The target is a bacterial polymer-forming cytoskeletal protein.

Target sequence: MKKTKDEINAFLGKDTEFEGKFSFTGAVRVDGKISGEIFSNGTLIVGESAAIKAQIHVADIIISGEVHGDILAEKKIEITVPGKLFGNIKTPKLVLEEGVIFEGNCKMKNLKQETEKDTALSPKKTEGLSVLK

Starting minibinder: QEEEEEEEEVIIEFAGMSFIFKLKSATERPFLEDGRILFELDGKVYLLYRDKNGIPEFQSFPNEEAFEKFRKELQ

Modelled complex:
């Protein structure tokens, strides 16, 4: 089996319901309900049937279900259809699939020096936008 | 269903962050308006800008009406 990028250390099924503090390492997929706080140095995968009402602190999160709360993701937040996110976020990388719902705000501290070159004006960035390699 | 691999990504680099929009069938592109980056997609508006303190922000609006109300507050 060649599932090197999809390795999941734990799985919380559709009828699973947790309330409180949920901590983990590695990758965890949630298809049930979690409320409270979620903390990890790894990846949280929120399935289409999941409902999360929590403050979330992870490295990476992929949202295909419904999340209410604030998210700090040290590496990436990705929302895929039919994902919904309501709340504020902090992350260096945000990936949105066409058709998802994100209602909230991302305030970016000076994570690092940034370029003032905006994507719409840069031919190099525009070229990268039109080609998926 | 044949996706033709026409899936495209719109990538916006702003304030040291990467904002990546994975498109299914749209060809819209972000643009500058009044020193801000706007991306209108599927009836929604995504806005990247710096507030009065210079802090970079990303905000999404469910429609153009919501964005216009917010835009007035930026004046």
């Amino acid at each position: 089996m060649k599932k090197t990028k999809d390795e999941i250390n734990a799985f919380l099924g559709k009828d699973t319901e947790f309330e409180g503090k949920f901590s983990f390492t590695g990758a965890v997929r949630v298809d049930g309900k979690i409320s409270g706080e979620i903390f990890s140095n790894g990846t949280l995968i929120v399935g289409e049937s999941a409902a999360i009402k929590a403050q979330i602190h992870v490295a990476d999160i992929i949202i295909s279900g419904e999340v209410h709360g604030d998210i700090l993701a040290e590496k990436k937040i990705e929302i895929t259809v039919p994902g919904k996110l309501f709340g504020n976020i902090k992350t260096p990388k945000l990936v949105l699939e066409e058709g998802v719902i994100f209602e909230g705000n991302c305030k970016m501290k000076n994570l690092k020096q940034e370029t003032e070159k905006d994507t719409a004006l840069s031919p190099k960035k525009t070229e990268g936008l039109s080609v998926l390699k | 269903q044949e996706e033709e691999e026409e899936e495209e990504e719109v990538i916006i680099e702003f304030a040291g962050m990467s904002f990546i929009f994975k498109l299914k069938s749209a060809t819209e592109r972000p643009f500058l308006e009044d020193g801000r980056i706007l991306f209108e997609l599927d009836g929604k508006v995504y806005l990247l800008y710096r507030d009065k303190n210079g802090i970079p922000e990303f905000q999404s609006f469910p429609n153009e009406e919501a964005f216009e109300k917010f835009r007035k507050e930026l004046q």

All structures and binding effects described here are computational predictions, not measurements.

## A26Y

Each variant is compared with the template, the best design so far, initially the starting sequence. Binder A26 sits in a loop and has no lasting target contact. Is A26Y a favourable change?

No, it is predicted to be strongly unfavourable. The model cannot place the variant reliably on the target. The loop may lack room for an aromatic ring.

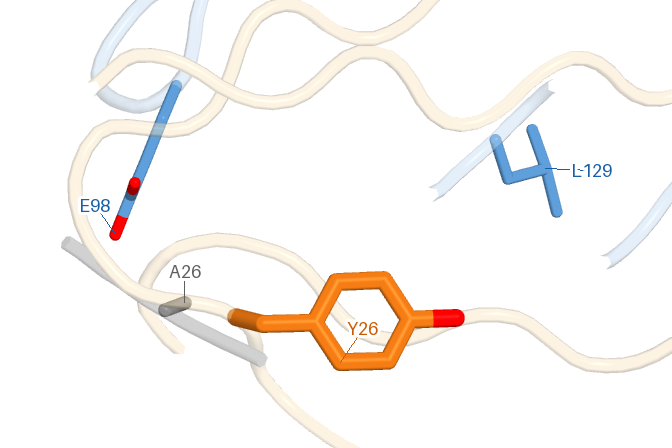
A26Y, overlaid on the template's pose near target E98 and L129; close-ups show the old side chain in gray, the new in orange and target residues in blue. These views use one predicted model apiece and draw its polar contacts as dashes; a bond that most other predictions lack is treated as absent in the text.

## F58I

Binder F58, in strand 6, lies against target L94, F102 and C106 and shares a backbone hydrogen bond with C106. True or false: the F58I variant binds less tightly than the template.

True, predicted binding is far weaker, and no dependable complex emerges. Isoleucine is still hydrophobic, but its branch next to the backbone may fit this site poorly.

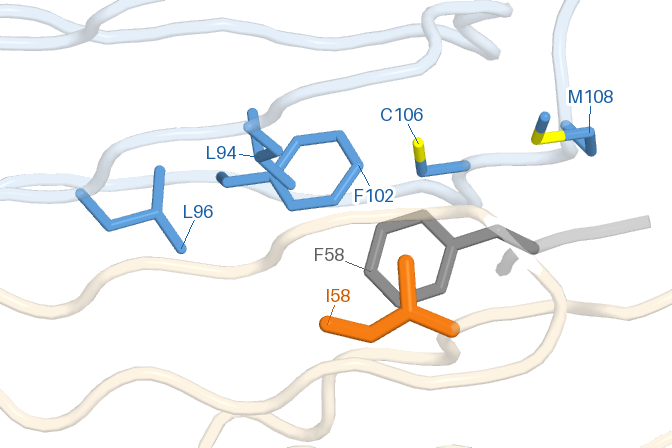
F58I with target L94, L96, F102, C106 and M108.

## R50Q

Binder R50, in strand 5, only grazes target E114. Does the binder attach better after R50Q?

No, it is predicted to attach much less well, with no clear binding position. Losing a positive charge near a glutamate could matter, but so faint a contact hardly explains the result.

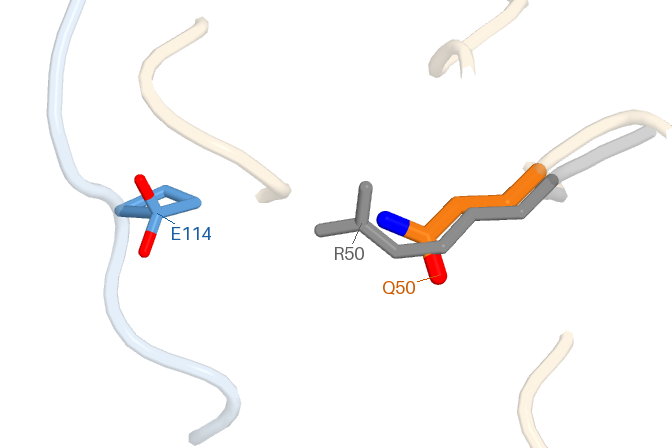
R50Q, overlaid on the template's pose near target E114.

## F58L

Binder F58 still touches target L94, F102 and C106. Does F58L favour binding?

Yes, the prediction is favourable, and this variant becomes the template. L58 keeps the packing against F102 and the backbone bond to C106. Binder Q59 and S60 gain hydrogen bonds to the backbone of target G104, although binder M17 loses contact with target T91 and C106, and binder P56 loses its backbone bond to target M108. Leucine, smaller than phenylalanine and branched further out than isoleucine, may let the strand settle closer to G104.

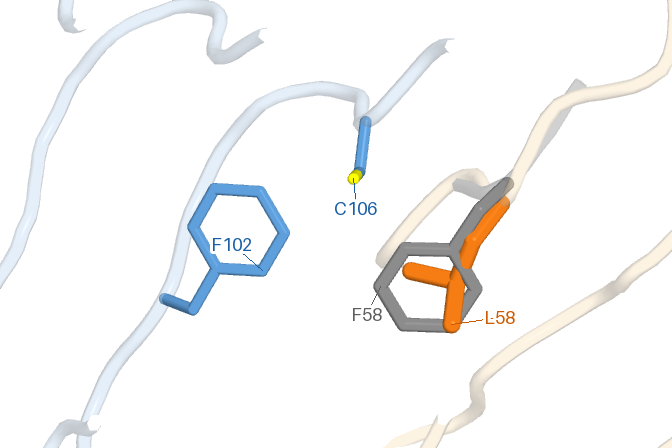
F58L with target F102 and C106, the old binder overlaid on the new pose.

## I20T

Binder I20, in strand 2, forms backbone hydrogen bonds with target L94 and L96 and rests on V95. True or false: I20T loosens binding.

True, on this template predicted binding falls sharply, and the placement becomes uncertain. Threonine is more polar but similarly branched and can make the same backbone bonds, so the contacts leave this large loss unexplained.

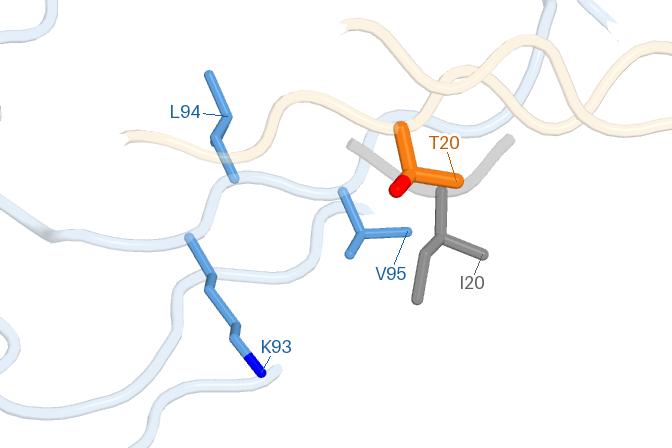
I20T with target K93, L94 and V95.

## K44Y

Binder K44, in strand 5, hydrogen-bonds to the backbone of target V100. Does K44Y help the binder attach?

Yes, it is predicted to attach better, and the mutation joins the template. Y44 packs against target I101 and E103 and hydrogen-bonds to E103. Binder I55 now meets target L111, while binder D42 bonds to the backbone of target G99 but also approaches the like-charged E98. Tyrosine probably suits this mixed surface by offering both a ring for packing and a hydroxyl for bonding.

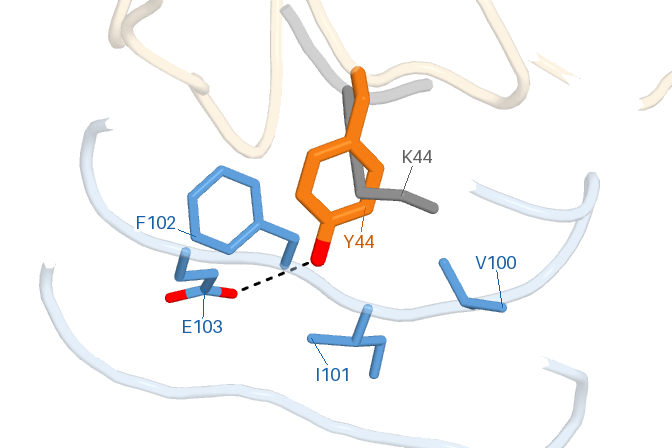
K44Y with target V100, I101, F102 and E103.

## I12W

Binder I12, in strand 1, leans on target L129. Is I12W a change for the better?

No, it is predicted to be highly unfavourable, leaving no trustworthy binding arrangement. Tryptophan's double ring may crowd either the target or the binder's own sheet.

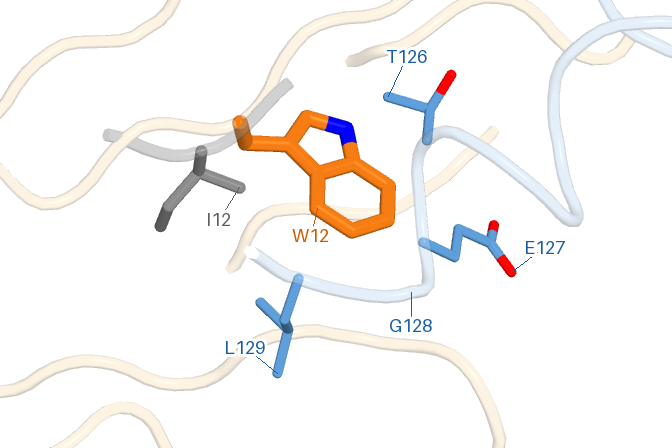
I12W, overlaid on the template's pose near target T126, E127, G128 and L129.

## L23H

Binder L23, in strand 2, just brushes target E98. True or false: the L23H variant holds the target less tightly.

True, its predicted hold is much weaker, and the model finds no convincing fit. Leucine contributes little direct contact, so it may instead support the binder's fold in a way that a polar ring cannot.

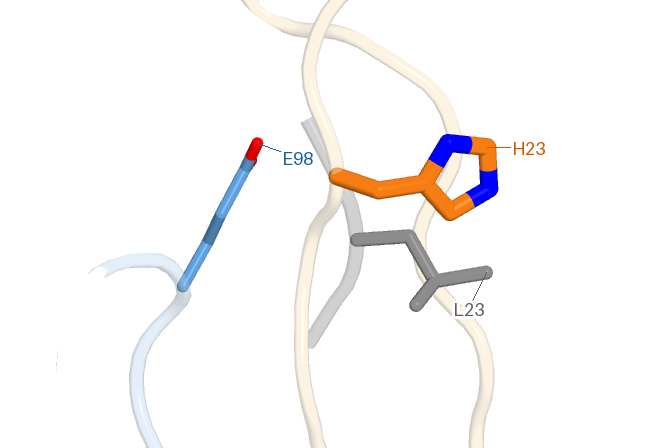
L23H beside target E98.

## L41A

Binder L41, in strand 4, packs against target E98. Is attachment better after L41A?

No, predicted attachment is far poorer, without a well-defined complex. Alanine is probably too short to cover the nonpolar part of the glutamate side chain, and it may leave a gap within the binder.

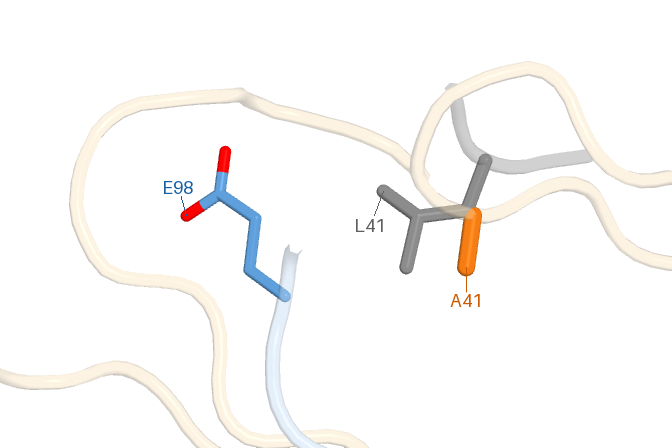
L41A beside target E98.

## K22R

Binder K22, in strand 2, forms a salt bridge with target E78, packs on V95 and makes backbone bonds with L96 and E98. Is K22R favourable?

Yes, it is predicted to be, and it is carried forward. R22 makes the same contacts, so they do not account for the gain. Arginine's broad charged tip may simply pair with E78 in a better geometry.

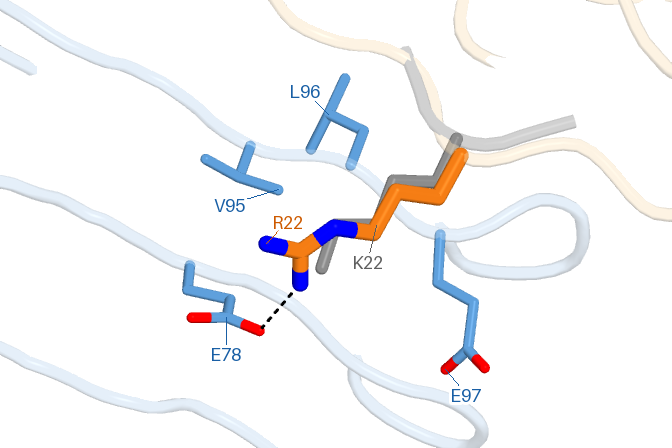
K22R with target E78, V95, L96 and E97.

## F19P

Binder F19, in strand 2, nestles against target L94 and C106. True or false: F19P weakens binding.

True, the predicted loss is large, and the variant has no reliable placement. Proline removes the aromatic ring, lacks a backbone NH and bends strands, so it probably disrupts both the packing and the neighbouring bonds to the target's backbone.

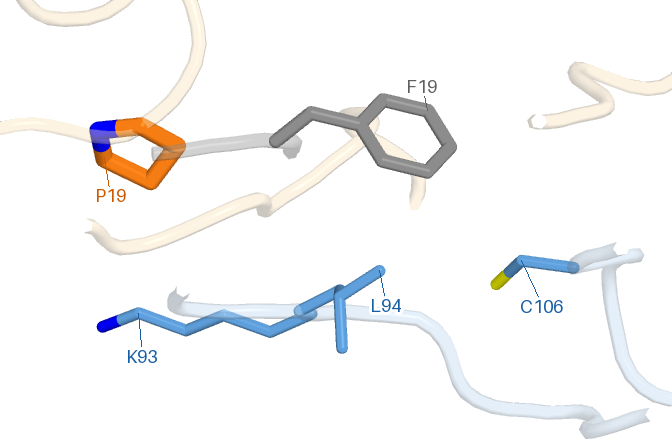
F19P, overlaid on the template's pose near target K93, L94 and C106.

## I12W+L23Y

In the current template, binder I12 and L23 make only glancing contact with target L129 and E98, respectively. Does I12W+L23Y make the binder attach better?

No, it is predicted to attach far less well, and its position is unresolved. I12W alone had a similar effect on an earlier template and may be sufficient here, so L23Y cannot be judged separately.

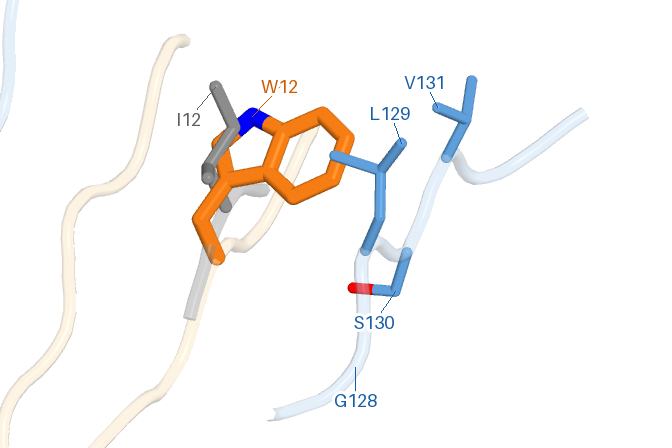
I12W from the double variant, overlaid on the template's pose near target G128, L129, S130 and V131.

## I20T on a later template

Binder I20 still bonds to the backbone of target L94 and L96 and touches V95. With K44Y and K22R now present, is I20T favourable?

It is predicted to be neutral, and the template keeps I20. The binder shifts, but T20 retains all those contacts. The intervening mutations may have made the interface more tolerant, or the earlier loss may reflect uncertainty in the modelling.

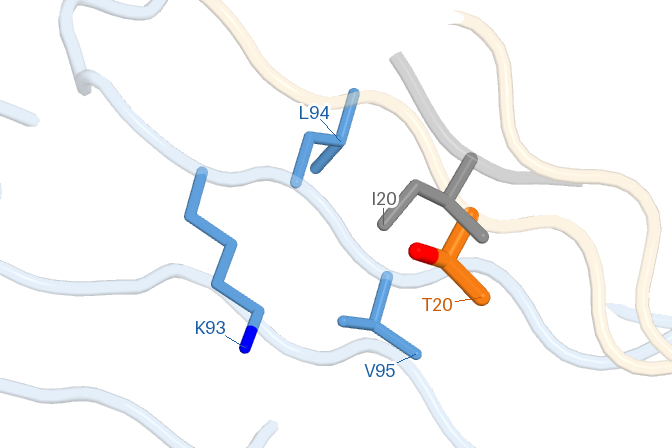
I20T on the later template, with target K93, L94 and V95.

## L23Y+A66E

Binder L23 scarcely reaches target E98, and binder A66, in the helix, has no regular target contact. True or false: L23Y+A66E binds less tightly than the template.

True, modelled binding is much weaker, with no credible docking position. Neither mutation is isolated, but every variant so far that replaces L23 with a ring has fared badly, which suggests a structural role for this leucine.

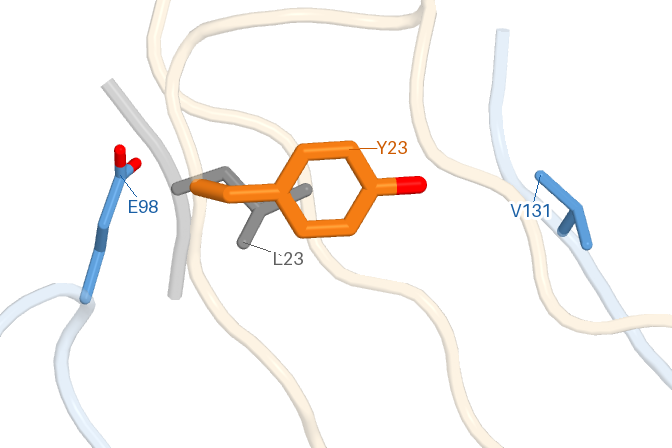
L23Y from the double variant, overlaid on the template's pose near target E98 and V131.

## S18T+L58M

Binder S18, in strand 2, makes backbone bonds with target P92 and L94. Binder L58 packs on target F102 and bonds to the backbone of C106. Does S18T+L58M improve attachment?

Yes, attachment is predicted to improve, and both mutations enter the template. The binder shifts, and T18 and M58 keep the old contacts. M58 and binder M17 now also pack on target C106, and binder Q59 on target N105. Threonine tends to favour strands, and flexible methionine may fill its site more fully, but the gain cannot be assigned to either alone.

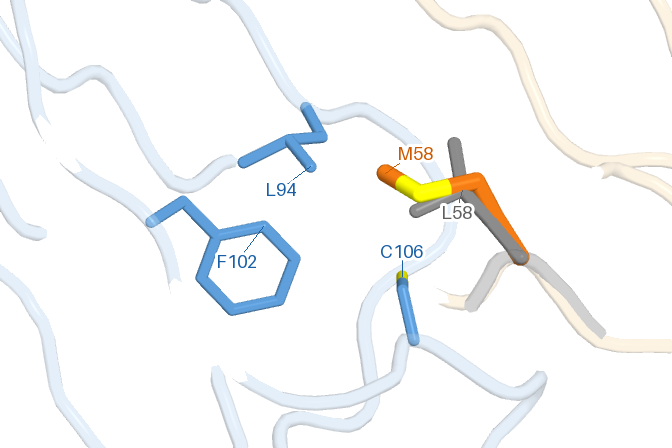
L58M from the double variant with target L94, F102 and C106, the old binder overlaid on the new pose.

## E8R

Binder E8, in strand 1, has no persistent contact with the target. Is the charge reversal E8R favourable?

The prediction is neutral, so E8 stays. The binder moves somewhat, but R8 finds no steady partner either. Charge here is probably too remote from the target to matter much.

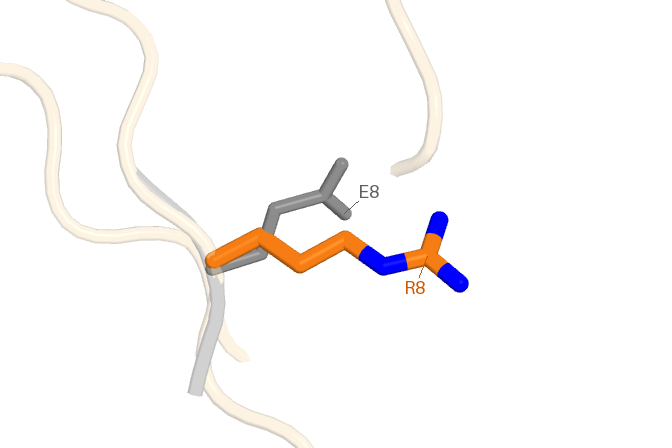
E8R, the old binder overlaid on the new pose, with no target residue close enough to draw.

## I37V+Y46S

Binder I37, in strand 4, makes no consistent target contact, while binder Y46, in strand 5, packs against target L96. True or false: I37V+Y46S loosens the binder's grip.

True, the predicted grip is far looser, and no clear complex forms in the model. Serine probably cannot cover L96 as a ring does, but valine might also weaken the binder's core, and the two effects cannot be separated.

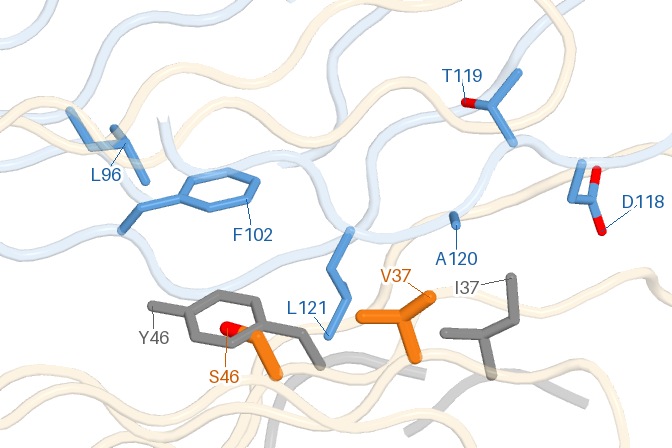
I37V+Y46S with target L96, F102, D118, T119, A120 and L121.

## R29V

Binder R29, in a loop, rests against target V131. Does the binder attach better with R29V?

No, it is predicted to attach much less well. V29 has no steady target contact, and binder S25 and A26 lose their hydrogen bonds to target E98. Arginine's long side chain may both reach V131 and hold the loop in a shape that engages E98.

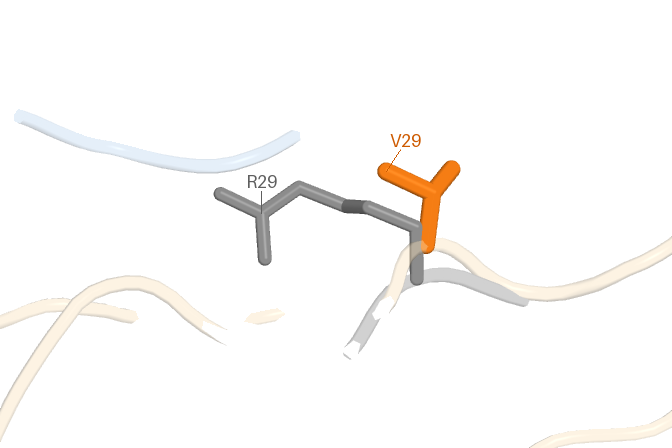
R29V, the old binder overlaid on the new pose, with no target residue close enough to draw.

## Y44K+I55V

Binder Y44 packs on target I101 and E103 and hydrogen-bonds to E103. Binder I55, in strand 6, touches target L111. Is Y44K+I55V favourable?

No, it is predicted to be unfavourable, so the template stands. K44 keeps I101 but loses E103, while V55 leaves L111 and only skims target K107. This agrees with the earlier gain from K44Y, although the shorter valine may also contribute.

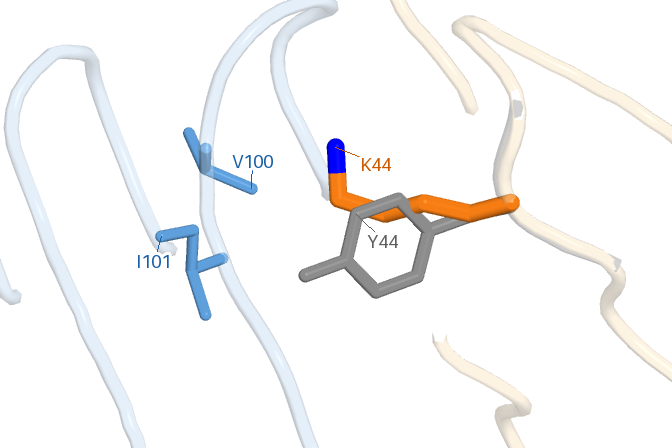
Y44K from the double variant with target V100 and I101, the old binder overlaid on the new pose.

## What the target asks of a binder

The best design carries S18T+K22R+K44Y+F58M. It is predicted to bind far better than the starting design, with a confidently modelled interface.

Final sequence: QEEEEEEEEVIIEFAGMTFIFRLKSATERPFLEDGRILFELDGYVYLLYRDKNGIPEMQSFPNEEAFEKFRKELQ

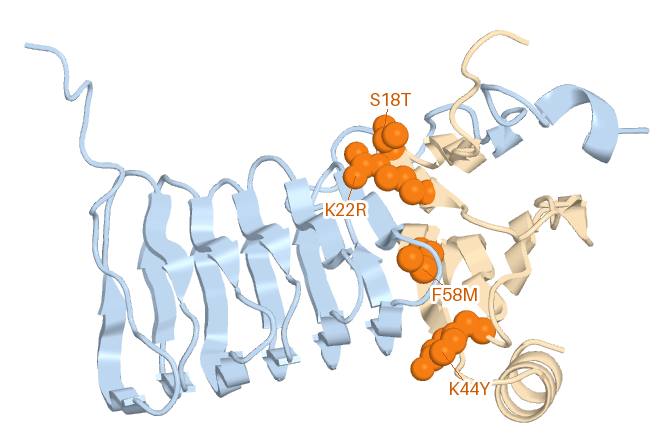
The final complex, with the target pale blue, the binder pale orange and the side chains that differ from the start as orange spheres.

The predictions favour a binder that pairs backbones with two stretches of the target: binder T18, I20 and R22 along target P92 to E98, and binder M58 and S60 along target G104 to C106. Hydrophobic packing supports this pairing, with binder F19 on target L94 and C106, and binder F21 and Y46 on target L96. At binder position 58, against target F102, leucine is preferred to phenylalanine, and methionine does well alongside T18.

Around this core, the predictions favour arginine at binder position 22 for target E78, and tyrosine at 44 for target I101 and E103. They also favour keeping binder L41 against target E98 and binder R29 against target V131, with the loop at binder positions 24 to 26 hydrogen-bonded to E98.

They argue against proline at binder position 19, isoleucine at 58, large rings at 12 or 26, and histidine at 23, while threonine at 20 is neutral at best. Even binder residues with little target contact, such as L23 and R50, appear best left in place.